# Editing a minibinder against a Thorsellia anophelis endonuclease

The surface this binder covers, on a putative endonuclease from Thorsellia anophelis, combines strands, helices and the loops beside them. It offers aliphatic and aromatic side chains interspersed with polar and charged ones.

Target sequence: MIIINDSTSNPITNTDWCLYMIEDRYESIYTGITNNLTKRFLAHQKGKGAKALRGKSPLRIVYVLTELTHKKAAQLEYKIKQLPRAQKLKIILGEFNPLELI

Starting 86-residue minibinder: MEKEFEKLLKKIIKFAKKNGFTVFAQVGKDEEEDGISYLFIAQFKKKLKGEKYLKNSIPVQPVRGPIKKLIKKLKKIEKKLKKLAQ

All structures and binding outcomes here are a model's predictions, not measurements. Each step edits the reference, meaning the best design so far. The first reference is the starting design, which the model cannot place reliably on the target. Residues belong to the binder unless marked as the target's.

## Step 1: Q26R

Q26R, in the first strand, leaves computed binding about level and is not kept. Arginine adds length and positive charge, but neither version docks convincingly, so there are no contacts to compare.

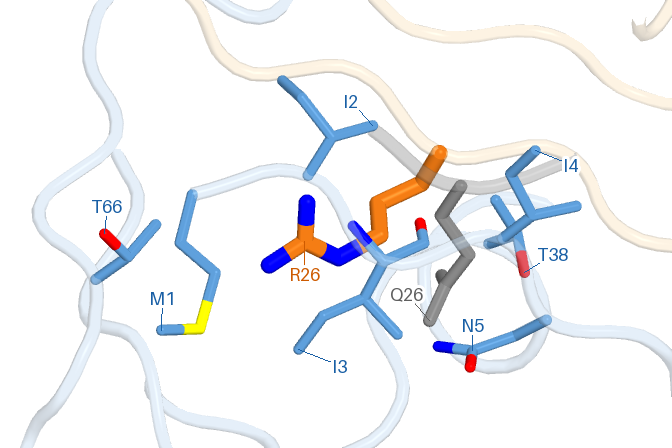
Q26R near target I3, N5 and T38, with the old side chain gray, the new one orange and target residues blue. Each close-up shows one of several predicted models, with close polar atoms joined by dashes; only those that persist from model to model count as bonds in the text.

## Step 2: Q43F

Q43F, in the second strand, scores below the reference and is dropped. An aromatic ring replaces an amide capable of hydrogen bonding, though with placement still uncertain, no contact explains the decline.

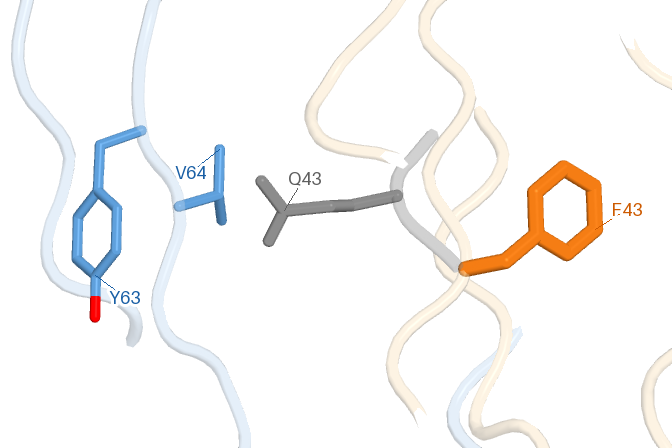
Q43F with target Y63 and V64.

## Step 3: I13M

The first-helix edit I13M is predicted to be tolerated, without gain. Methionine, more flexible than isoleucine, finds no consistent partner on the target, and the reference stands.

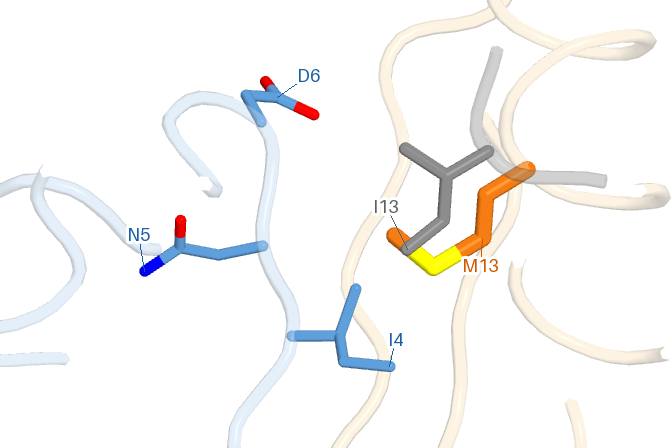
I13M with target I4, N5 and D6.

## Step 4: F24Y+G28E+Y53K

Computed binding goes down with F24Y+G28E+Y53K. The first strand gains a hydroxyl and an acid, while a loop trades a ring for a positive charge. No reliable pose shows which matters, and all three are discarded.

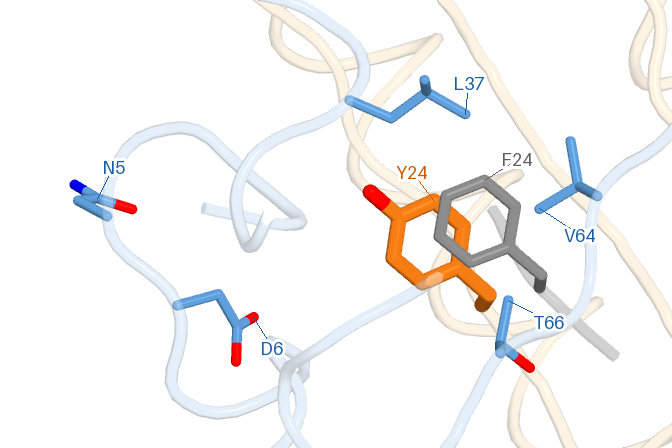
F24Y with target L37, V64 and T66.

## Step 5: K17L

K17L scores about the same as the reference and is set aside. Replacing a charge on the first helix with a hydrophobic side chain leaves the docking unresolved.

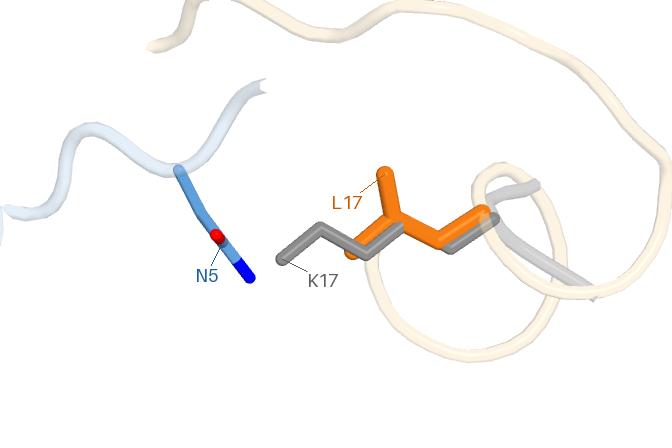
K17L near target N5, with the old binder laid onto the new pose.

## Step 6: I13V+V27Y+E32D

Together, I13V+V27Y+E32D are predicted to be advantageous, and this design becomes the reference. The binder now has a defined pose. Y27, in the first strand, rests against target N5, loop residue D32 grazes target K46, and helical V13 makes no lasting contact. Tyrosine's broad ring may help seat the strand, but no edit can take the credit alone.

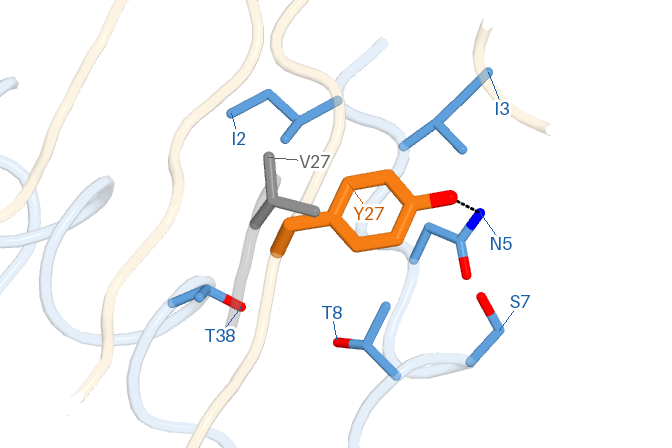
V27Y with target I3, N5 and T38.

## Step 7: P62Q

With P62Q, in the third strand, computed binding goes up sharply, and the edit is carried forward. Proline lies against target F41 and I61. Glutamine keeps the contact with target F41 and hydrogen-bonds to the backbone of target L59 and I61. Proline cannot donate a hydrogen bond, so satisfying these backbone groups plausibly explains the gain.

The pose also shifts, which may contribute. Q26 meets target I3, Y53 touches target N97 and hydrogen-bonds to target E100, and Y27 leaves target N5.

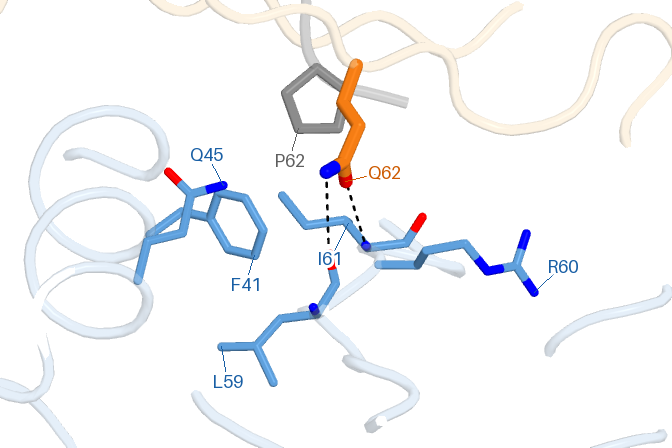
P62Q with target F41, L59 and I61.

## Step 8: L9P+V13L+V60L

L9P+V13L+V60L scores far below the reference and is rejected. In the reference, L9 touches target I4, V13 has no regular partner, and loop residue V60 sits against target I61 and V62. After the edits, the model can no longer settle on a pose. Proline may disrupt the first helix, although either larger leucine could also be responsible.

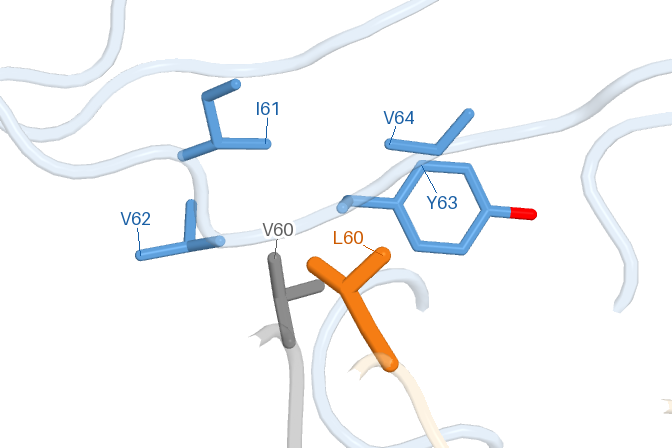
V60L with target I61, V62, Y63 and V64.

## Step 9: D32Q+V60W

The loop edits D32Q+V60W are predicted to be severely damaging, so the reference stays. Neutral Q32 gives up the salt bridge that D32 makes with target K46. W60 spreads across target I61 through V64 and hydrogen-bonds to the backbone of target V62.

Meanwhile, Q26 loses its hydrogen bond to the backbone of target L37, and Q43 loses both its packing and its backbone bond at target V64. A bulky residue can gain contacts locally while displacing others, which may be happening here alongside the loss of the charge pair.

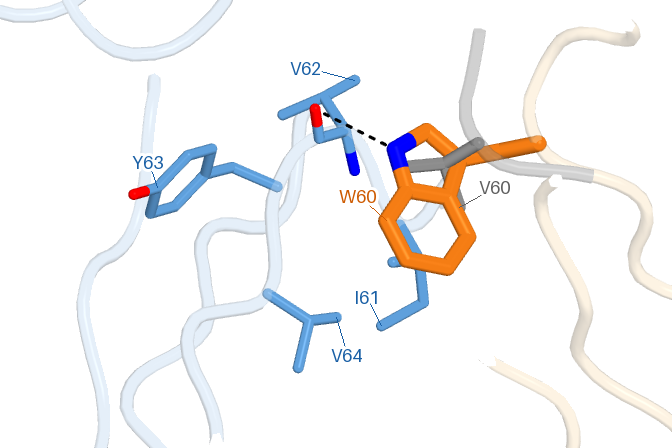
V60W with target I61, V62, Y63 and V64.

## Step 10: Y27S

Computed binding goes down with Y27S, and tyrosine is retained. Its ring lies against target I4 in the reference, whereas the small serine only brushes target T38. Y53 also loses its hold on target E100, suggesting that the ring helps position the binder beyond the first strand.

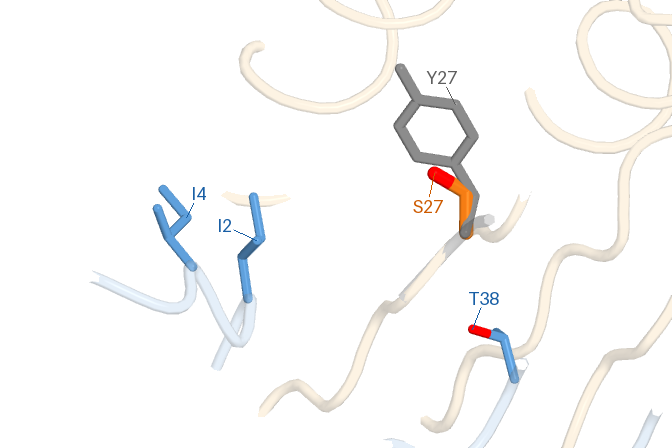
Y27S with target I2, I4 and T38.

## Step 11: G28D+V60E

G28D+V60E scores far below the reference and goes no further. G28 skims target M1 and T38, while D28 leans on target K39. E60 keeps valine's partners, adds target Y63 and hydrogen-bonds to the backbone of target V64.

Elsewhere, I41 gains target F41, but Y53 parts from target E100 and Q62 loses its bond to target L59. Placing a carboxylate against hydrophobic side chains may be costly because it must shed water, though the two edits cannot be separated.

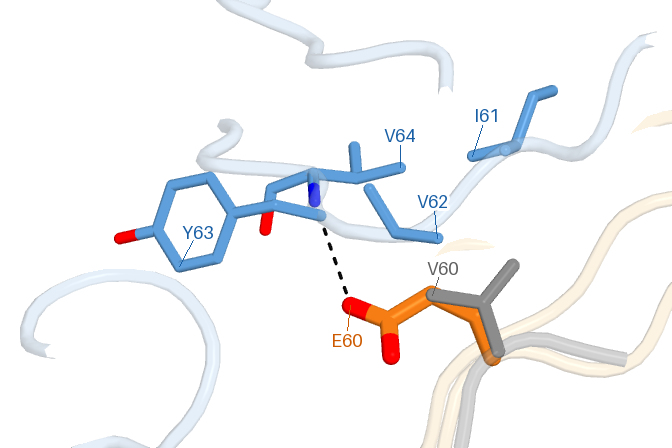
V60E with target I61, V62, Y63 and V64.

## Step 12: K45R

K45R, in the second strand, scores above the reference and is adopted. Lysine hardly reaches target Y63 and V64. Arginine packs against target Y63 and hydrogen-bonds to the backbone of target I92, while I41 picks up target F41. Since the charge is unchanged, the benefit probably comes from arginine's reach and its flat, donor-rich guanidinium group.

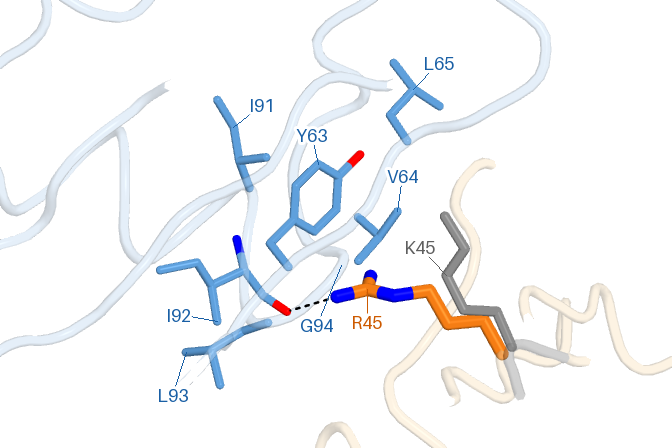
K45R with target Y63, V64, I91 and I92.

## Step 13: K17A

K17A is predicted to be tolerated but brings no advance, so lysine stays. Alanine gives up the packing and backbone hydrogen bond at target D6, and the pose shifts. This first-helix contact seems dispensable, or the shift compensates for it.

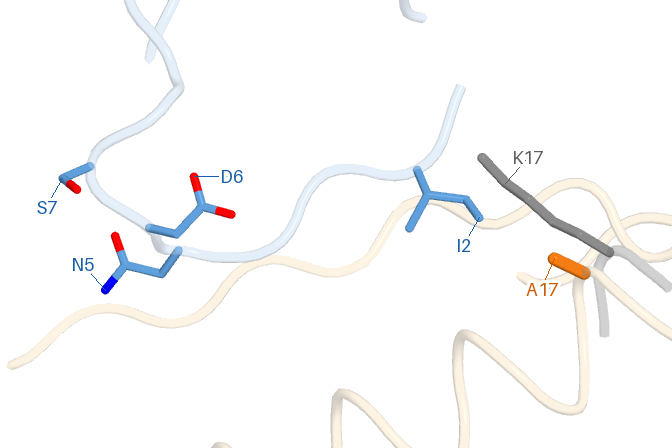
K17A with target N5, D6 and S7.

## Step 14: V13A

Computed binding holds steady with V13A, leaving the reference unchanged. Neither side chain engages the target consistently, which fits the indifference to methionine at this helix position earlier.

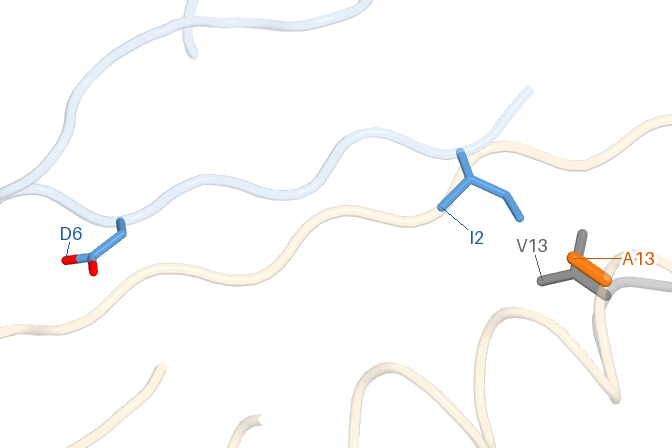
V13A with target I2 and D6.

## Step 15: I58V+V60A

Computed binding goes up with I58V+V60A, and both loop edits enter the reference. Position 58 has no stable target contact before or after, and A60 touches target I61 and V62 just as valine does. The contacts therefore do not explain the gain, although smaller side chains might let the loop settle more easily.

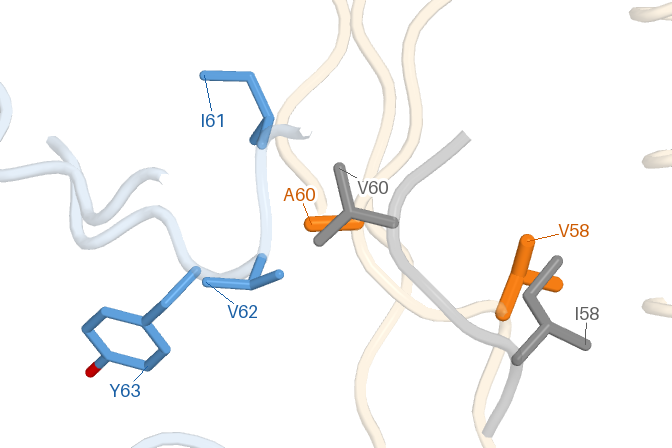
I58V+V60A with target I61, V62 and Y63.

## Step 16: Q61F

Q61F, in the third strand, scores level with the reference and is not retained. Both side chains make only glancing contact with target I61, so the ring apparently has little to grip. A60 gains contact with target Y63 without evident benefit.

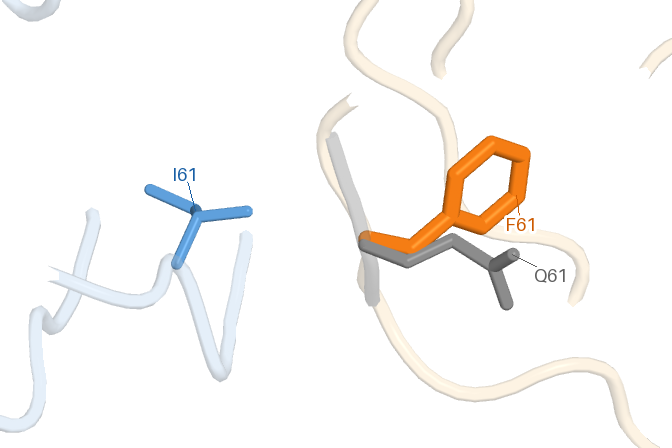
Q61F with target I61.

## Step 17: F24Y+Q26E

The first-strand pair F24Y+Q26E is predicted to be strongly damaging and is dropped. Y24 keeps phenylalanine's contacts with target L37 and V64 and adds target T66. E26 still touches target I3 and T38 and adds a hydrogen bond to the latter, but loses the bond to the backbone of target L37.

Unlike glutamine, charged glutamate has no side-chain donor for a backbone carbonyl, which could explain the loss. However, F24Y appears only in combinations that score lower, so its hydroxyl remains a suspect too.

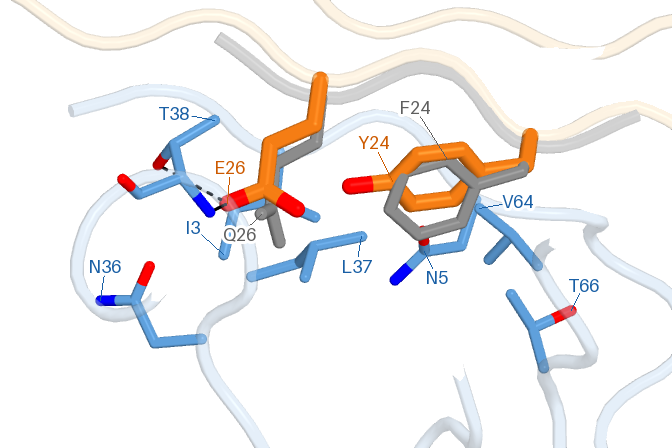
F24Y+Q26E with target I3, L37, T38, V64 and T66.

## The resulting design

The best design is the reference from step 15, carrying I13V+V27Y+E32D+K45R+I58V+V60A+P62Q. It scores far above the start and has a confidently modelled interface.

Final sequence: MEKEFEKLLKKIVKFAKKNGFTVFAQYGKDEDEDGISYLFIAQFRKKLKGEKYLKNSVPAQQVRGPIKKLIKKLKKIEKKLKKLAQ

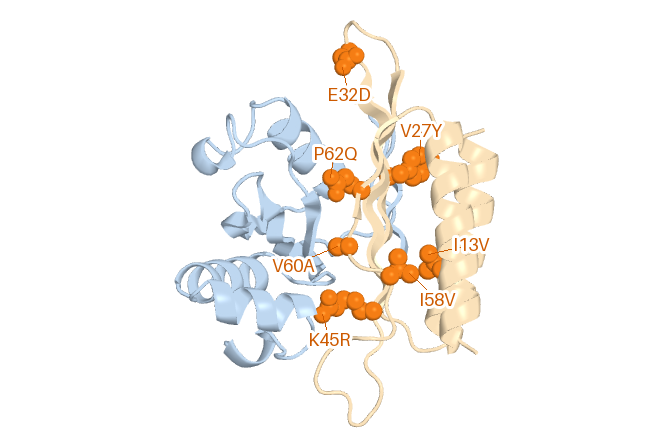
The whole final complex, with the target pale blue, the binder pale orange and side chains that differ from the start as orange spheres.

## What this target wants from a binder

The predictions favor side chains that both pack against the target and hydrogen-bond to its backbone. The clearest cases are Q62, bonding to target L59 and I61, and R45, bonding to target I91 and I92. Q26 does likewise at target L37 and T38, as does Q43 at target V64, though the evidence for their importance is less direct.

Around these bonds, F24, L39 and I41 cover hydrophobic surface that includes target L37, F41 and L42, while L54 meets target L93. The acids D30 and D32 pair with target K46. These roles rest mainly on the modelled structure. Tyrosine is favored over serine at position 27, although it is not among the final design's main contacts.

The predictions also lean toward a small residue at position 60, with the caution that every edit there comes with others. They disfavor phenylalanine at 43, and combinations that put proline in the first helix, remove the acid at 32, place an acid at 26 or 28, or add bulk or charge at 60.